Q: How does an antibody grip a site where leucines, a valine and a proline lie among arginines, a glutamine and an aspartate? The target is the 17 kDa surface antigen of Rickettsia bellii.

Its sequence is: CQGPGGMNKQGSGTLIGGTAGALLGSQFGGGTGRLAAVGAGALLGAILGNQIGAGMDEQDRKLAELTSQRALEAAPSGSSVQWRNPDNGNYGTVTPSKAYKNNTGQYCREYTQTVVVGGKQQKAYGTACRQPDGQWQVVN

The starting antibody Fv is: VH: QVQLVQSGAEVKKPGASVKVSCKAFGYNIEFNIIHWVRQAPGQGLEWVGWIYPLIGKTKYAQKFQGRVTMTRDTSISTAYMELSRLRSDDTAVYYCARVVIKGDGELMAVWGQGTMVTVSS VL: DIQMTQSPSSVSASVGDRVTIACRASQDISNRLNWYQQRPGKAPQLLIYAASNLQSGVPSRFSGSGSGTDFTLTINSLQPEDFATYYCQQYGSYPWTFGGGTKLEIK

Computed backbone of the complex, before any changes:
Amino acid sequence: CQGPGGMNKQGSGTLIGGTAGALLGSQFGGGTGRLAAVGAGALLGAILGNQIGAGMDEQDRKLAELTSQRALEAAPSGSSVQWRNPDNGNYGTVTPSKAYKNNTGQYCREYTQTVVVGGKQQKAYGTACRQPDGQWQVVN
Amino acid sequence: QVQLVQSGAEVKKPGASVKVSCKAFGYNIEFNIIHWVRQAPGQGLEWVGWIYPLIGKTKYAQKFQGRVTMTRDTSISTAYMELSRLRSDDTAVYYCARVVIKGDGELMAVWGQGTMVTVSS
Amino acid sequence: DIQMTQSPSSVSASVGDRVTIACRASQDISNRLNWYQQRPGKAPQLLIYAASNLQSGVPSRFSGSGSGTDFTLTINSLQPEDFATYYCQQYGSYPWTFGGGTKLEIK
């Protein structure tokens, strides 16, 4: 499934009342009070290196980056979070996987991104780790 | 489960303003475009406009341009619609709705319960 | 603006009947059409999206078809709870527009 995961799974498109707070805030604690500078955290690395992803305009990239930051921070594993550029109709998704801690104690998540530009789809994968200021940064 | 809960009914005089709230539960409102649709008593549905809460961008139907303002507060997962210079023909139930993308579908999948706004002298 | 013409404006039918509601767009909207049900005193609820896709939780007696300018909602084996008003809605261009509605009365 490309949307939220299967029926009744935690992190699926069906969220019970007990998880409402997790989607309104961080799953990982503090550091979400500052809005990140748009475009500074390049969570779009692999997608932008592809011909279809390189066709994203400035607003596409801003929406995708902001959505990816919020999904990594707040979305359950396997839940697909969408963005849409209302000016040109381009859209995409971000689907984080299960978080783990790295050798320095930072939370990290693998994630899948899709983008649809002019009706053509591209998929890419990344791994990002949460920084002390609450922003997620690509690691390679 | 995803829900949109709207503020209560309002009675206003012509010339006043009304601000209707739409609070999201079960997801963070910032991720989806929120549309506003109204329905006059005994009448059909009329699109008012949308807000994209993540970036604060809006689009309004021409009929409402200059009288409607849509805003949000993502910290409390709430969208707002304010309509000014009210007239008696603004009497309607006002709905907010969450839009999702499914393939080539763009759909108002979740609706608030509606807010009755009555404008009478 | 894209005009949406719905017919009939009302229909009276018995439980178990098959009911068909038509919706015509003033220009080609491909499959960019949704169907909603509105029960008295309630918000609209999505039934069908992108002309023919059944929304999760909607009974299989509902189906949608059509493309371009002509679209149909069909209710097979009408049930008492299907008393409602039905709206089509296009999302091919802004402003999004709705059909005038079809009021279904069950006798």

A: It has to cover nonpolar surface while giving polar groups partners in place of water. All structures here are computed, and each outcome comes from comparing modelled interfaces, with nothing measured. Numbering runs sequentially along each chain, heavy, light and target, with no antibody scheme.

Q: What does heavy p.Ile33Phe do in CDR-H1?

A: It is predicted to boost binding, and this mutant becomes the parent sequence. Isoleucine only grazes target Pro86, whereas phenylalanine rests against target Arg84 and Pro86. The larger ring plausibly fills space beside them, although the pose moves and some packing on target Arg70 and Gln82 is lost.

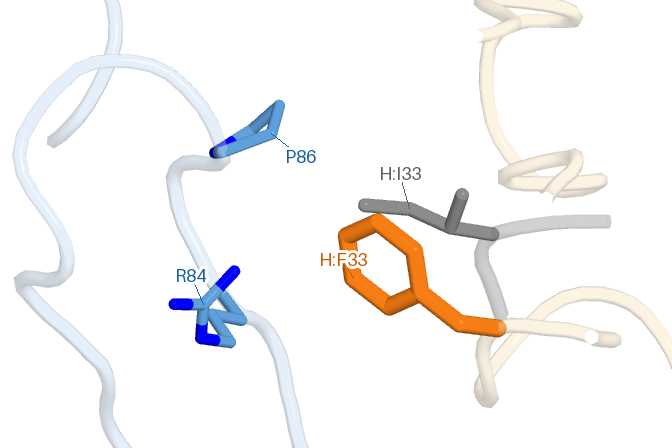
Heavy p.Ile33Phe beside target Arg84 and Pro86, with the old side chain gray, the new one orange and target residues blue. Throughout, dashed lines are the polar contacts of just the one model drawn; the text counts only contacts that most of the models share.

Q: And heavy p.Ile101Asn, in CDR-H3?

A: It ranks better and is carried forward. Isoleucine lies against target Arg84 and Tyr91. Asparagine instead hydrogen-bonds to Arg84 and packs against target Gln82, keeping its backbone bond to that glutamine. As the pose adjusts, heavy Asn32 bonds to Gln82 and heavy Asp104 engages Tyr91, so the gain may belong to this wider network.

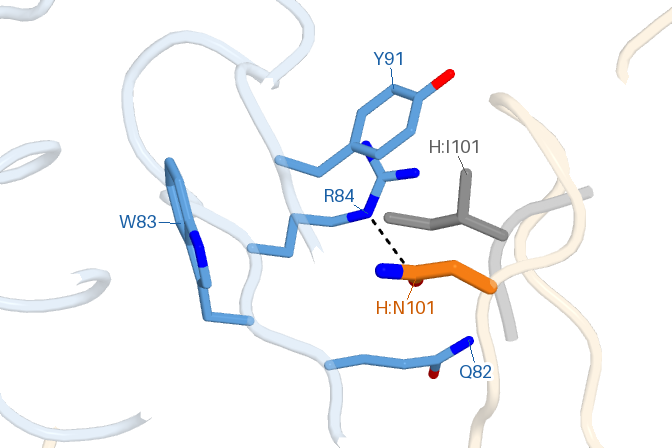
Heavy p.Ile101Asn with target Gln82, Trp83, Arg84 and Tyr91.

Q: How about heavy p.Phe31Arg, in CDR-H1?

A: Predicted binding is greatly reduced, so phenylalanine stays. Its ring covers target Thr67, Arg70 and Val81, spanning helix and strand. Arginine trades that for a hydrogen bond to the backbone of target Ser80, and heavy Asn101 loses target Gln82. Lost packing and a positive charge near Arg70 are both plausible causes.

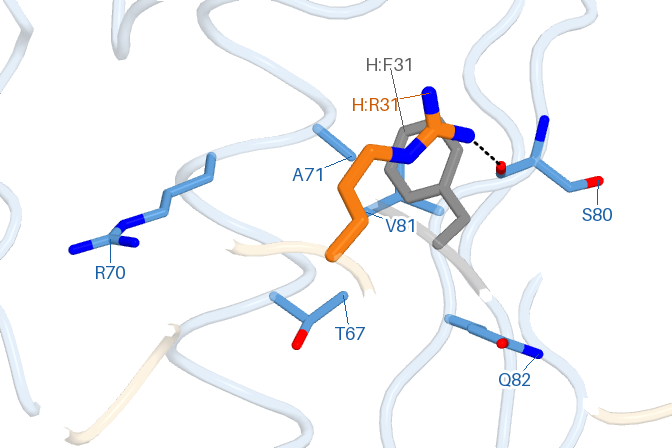
Heavy p.Phe31Arg with target Thr67, Arg70, Ser80 and Val81.

Q: What happens with heavy p.Lys57Asn, in CDR-H2?

A: The mutant is far less likely to bind, by the model, and is dropped. Lysine forms a salt bridge with target Asp87, which a short, neutral amide cannot replace. That explanation is an inference, since the mutant has no reliable placement on the target.

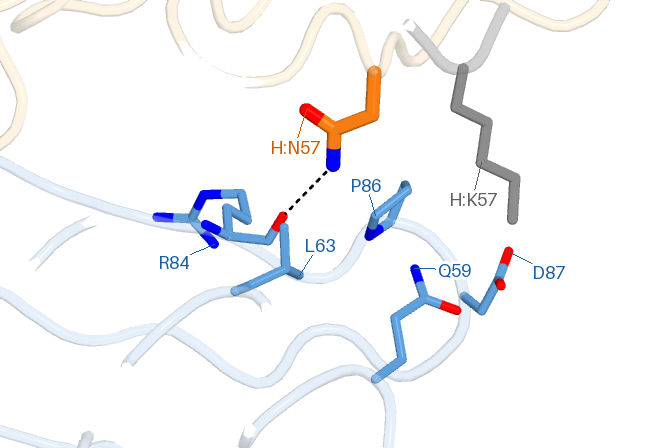
Heavy p.Lys57Asn with target Leu63, Pro86 and Asp87.

Q: What of heavy p.Val100Tyr together with heavy p.Glu106Tyr, both in CDR-H3?

A: The pair ranks far worse, and the parent sequence stands. Heavy Tyr100 packs against target Gln82, which valine hardly reaches. Heavy Tyr106 still touches target Arg84 but lacks glutamate's salt bridge, and heavy Asp104 leaves target Tyr91. Losing the charge pair may matter, but neither mutation is tested alone.

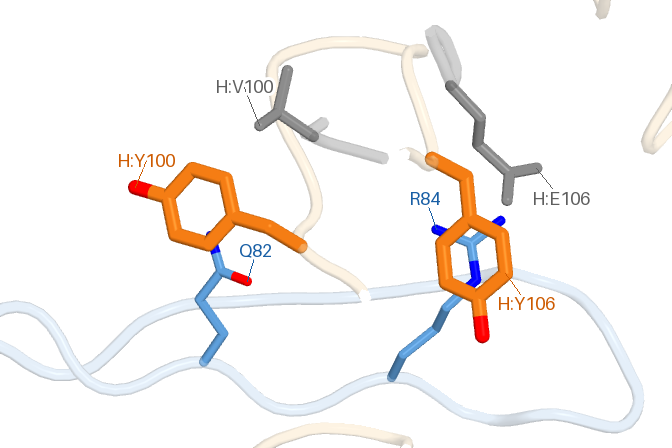
Heavy p.Val100Tyr and p.Glu106Tyr with target Gln82 and Arg84.

Q: How does heavy p.Asn32Leu fare in CDR-H1?

A: It is expected to hurt binding badly and is not kept. Leucine cannot reproduce asparagine's hydrogen bond to target Gln82, and settles on target Ala20 in an altered pose. Heavy Asn101 also loses target Gln82 and Arg84, suggesting that the amide at heavy position 32 helps align both loops with the strand.

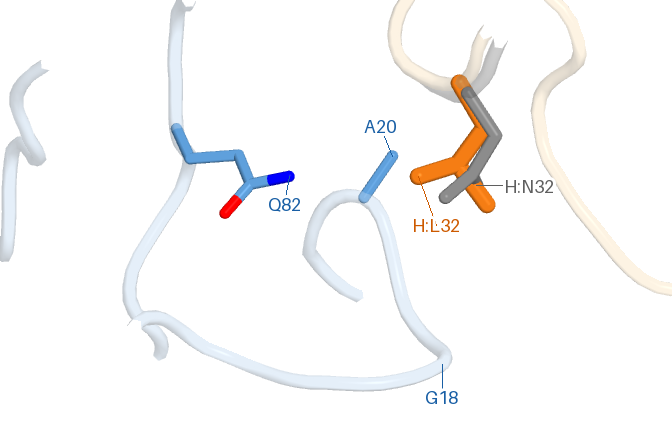
Heavy p.Asn32Leu with target Ala20 and Gln82, the old binder overlaid on the new pose.

Q: Suppose heavy p.Lys57Asn is combined with heavy p.Val100His?

A: This ranks far worse too, and neither mutation is retained. The parent sequence has the lysine's bridge to target Asp87 and the valine's glancing touch on target Gln82, but the mutant yields no trustworthy pose. The lysine mutation is very costly alone, so histidine's own effect is unknown, beyond offering no evident rescue.

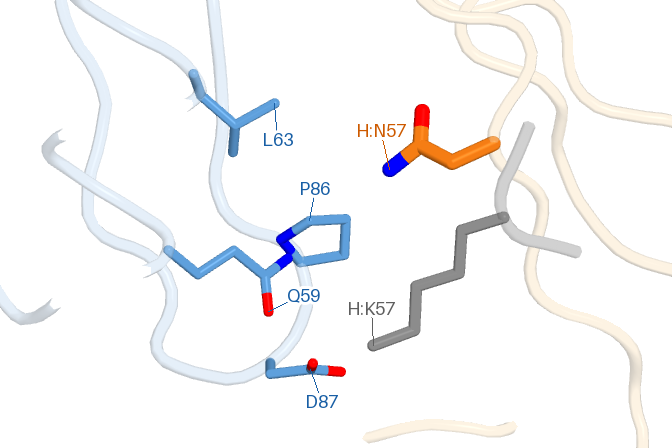
Heavy p.Lys57Asn with target Gln59, Leu63, Pro86 and Asp87.

Q: What about heavy p.Asn28Asp, in CDR-H1?

A: Predicted binding is essentially unchanged, so the parent sequence stays. Asparagine has no stable partner, while aspartate forms a salt bridge with target Arg70 and touches target Gly21. Meanwhile heavy Leu54 slips off target Leu66. The changes may cancel; a new salt bridge need not be a net gain.

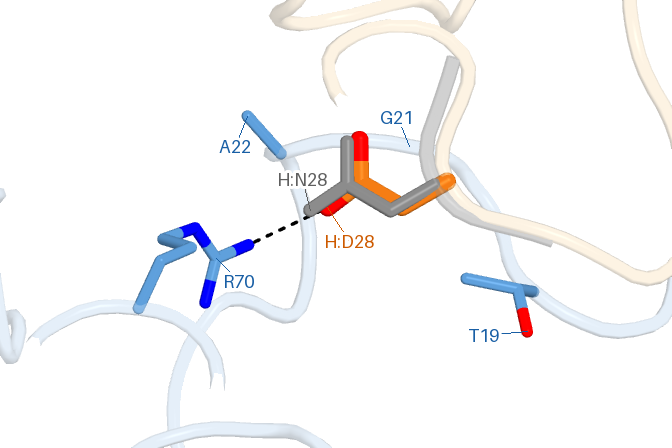
Heavy p.Asn28Asp with target Gly21 and Arg70, the old binder overlaid on the new pose.

Q: And heavy p.Asp104Pro, in CDR-H3?

A: It is predicted to diminish binding and is set aside. Aspartate lies against target Tyr91 and bonds to it through the backbone, whereas proline only brushes Tyr91 and target Arg84. The salt bridge from heavy Glu106 to Arg84 also disappears. Proline restricts the backbone and has no amide hydrogen, so it may reshape the loop.

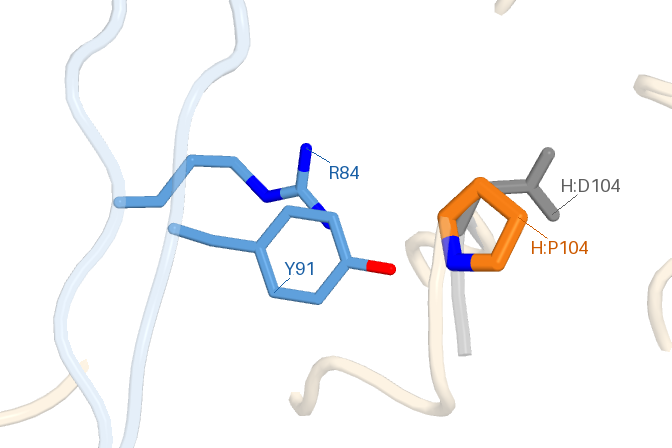
Heavy p.Asp104Pro with target Arg84 and Tyr91, the old binder overlaid on the new pose.

Q: What follows from heavy p.Phe33Ile plus heavy p.Glu106Asp?

A: The mutant ranks far worse and is discarded. The restored isoleucine contacts target Pro86 but no longer target Arg84, while aspartate preserves glutamate's packing and salt bridge there. Hydrogen bonds to target Gln82 vanish as the pose moves. The earlier gain from phenylalanine makes its removal a suspect, though this pair cannot settle that.

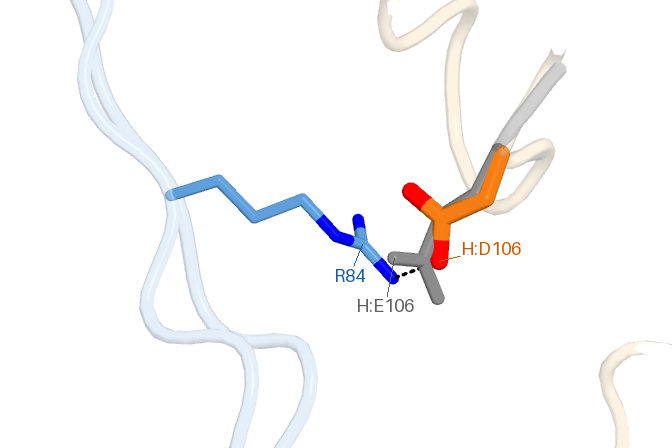
Heavy p.Glu106Asp with target Arg84, the old binder overlaid on the new pose.

Q: How does heavy p.Glu30Tyr, in CDR-H1, compare?

A: It ranks about level and is not adopted. Tyrosine replaces the salt bridge to target Arg70 with a hydrogen bond, still packs there, and reaches target Gln10. Contacts appear at target Thr14, while some at target Gln82 and Tyr91 go. A negative charge therefore seems dispensable at this position.

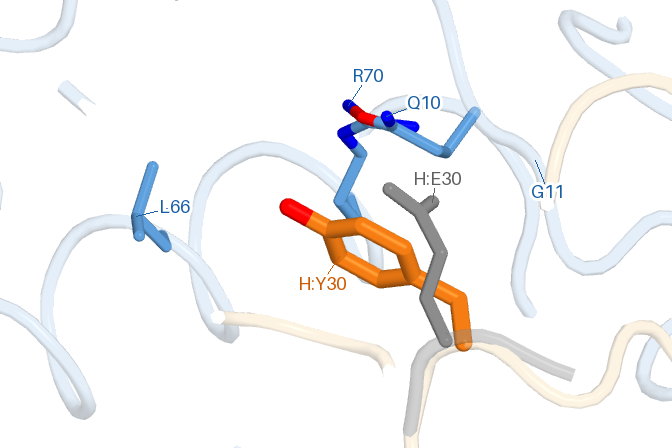
Heavy p.Glu30Tyr with target Gln10 and Arg70, the old binder overlaid on the new pose.

Q: What about heavy p.Asn28Leu with heavy p.Asn101Val?

A: Predicted binding is slightly improved, and both enter the parent sequence. Heavy Leu28 meets target Ala74, where asparagine has no lasting contact. Heavy Val101 keeps the backbone bond to target Gln82, giving up packing there and the bond to target Arg84. It lies against target Tyr91, which heavy Asp104 releases. New nonpolar contact may outweigh the losses, but neither mutation can take the credit alone.

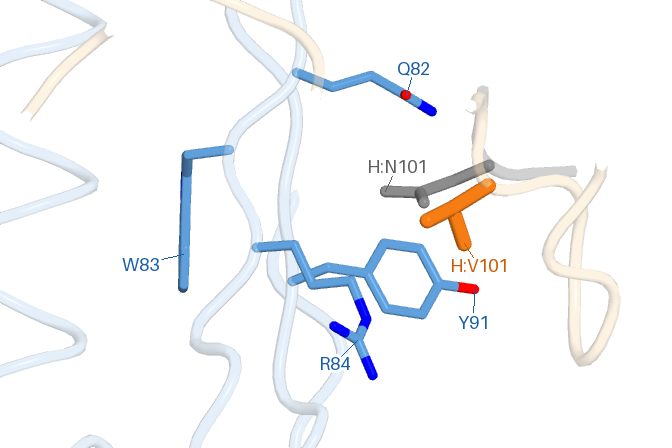
Heavy p.Asn101Val with target Gln82, Arg84 and Tyr91.

Q: And heavy p.Glu106Asp by itself?

A: It is about equally likely to bind, by the model, and glutamate stays. The shorter acid keeps the salt bridge to target Arg84 but loses the packing, while heavy Val101 gains contact with target Gln82. Charge seems more important here than length. This also points to heavy p.Phe33Ile as the liability in the earlier pair, although the parent sequence differs.

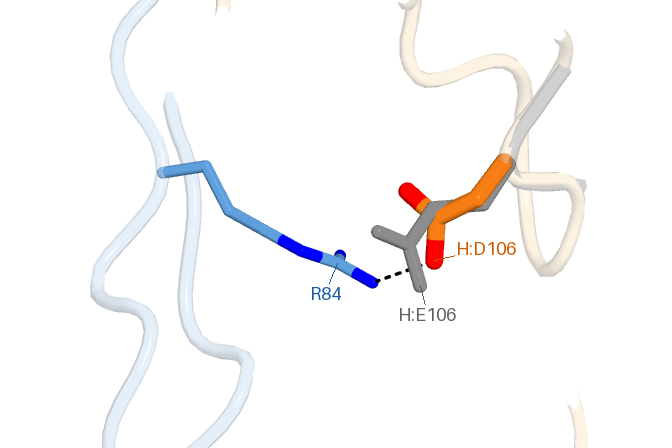
Heavy p.Glu106Asp beside target Arg84, with the old binder superimposed on the new pose.

Q: What do heavy p.Phe31Trp and, in CDR-H2, heavy p.Leu54Gly do together?

A: They are expected to hurt binding severely, and neither is kept. In the parent sequence, phenylalanine covers target Thr67, Arg70 and Val81, and leucine covers target Leu66. Tryptophan might crowd its site, and glycine removes a side chain, but without a dependable pose the contacts cannot explain the result.

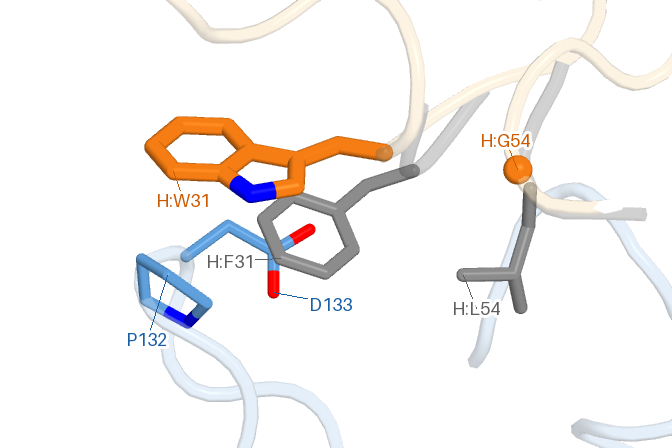
Heavy p.Phe31Trp and p.Leu54Gly with target Pro132 and Asp133, the old binder overlaid on the new pose.

Q: Which design ranks best overall?

A: The one carrying heavy p.Asn28Leu, p.Ile33Phe and p.Ile101Val, which ranks far better than the start and has a confidently predicted interface.

Its sequence is: VH: QVQLVQSGAEVKKPGASVKVSCKAFGYLIEFNFIHWVRQAPGQGLEWVGWIYPLIGKTKYAQKFQGRVTMTRDTSISTAYMELSRLRSDDTAVYYCARVVVKGDGELMAVWGQGTMVTVSS VL: DIQMTQSPSSVSASVGDRVTIACRASQDISNRLNWYQQRPGKAPQLLIYAASNLQSGVPSRFSGSGSGTDFTLTINSLQPEDFATYYCQQYGSYPWTFGGGTKLEIK

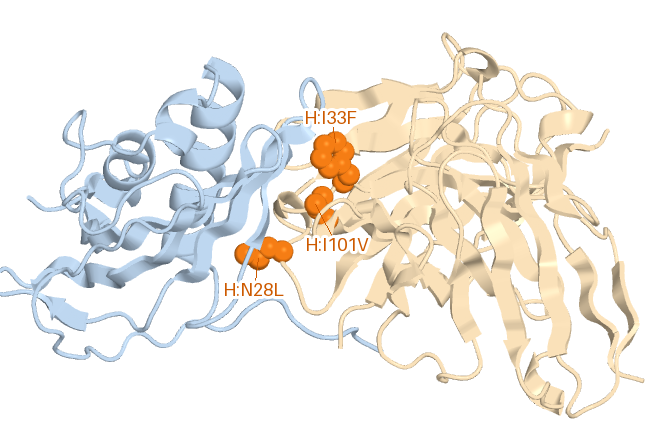
The final complex, with the target pale blue, the binder pale orange and side chains that differ from the start as orange spheres.

Q: What does this target want from a binder?

A: The predictions favor an interface carried by the heavy chain, with no evident light-chain contact. Aromatic heavy Phe33, Trp50 and Tyr52 gather around the target's Arg84 and Pro86 patch. Heavy Phe31 spans helix and strand, while aliphatic heavy Leu54 and Ile55 cover target Leu66 and Leu63.

Around that packing, they favor heavy Lys57 opposite target Asp87, either acid at heavy 106 opposite target Arg84, and the amide of heavy Asn32 at target Gln82. Heavy 101 bonds to Gln82 through its backbone, and suits asparagine, or valine when paired with heavy Leu28. Heavy positions 28 and 30 are more tolerant.

They argue against arginine at heavy 31, leucine at heavy 32, asparagine at heavy 57 and proline at heavy 104. Less certainly, because the mutations come in pairs, they also disfavor tryptophan at heavy 31, glycine at heavy 54 and removing the acid at heavy 106.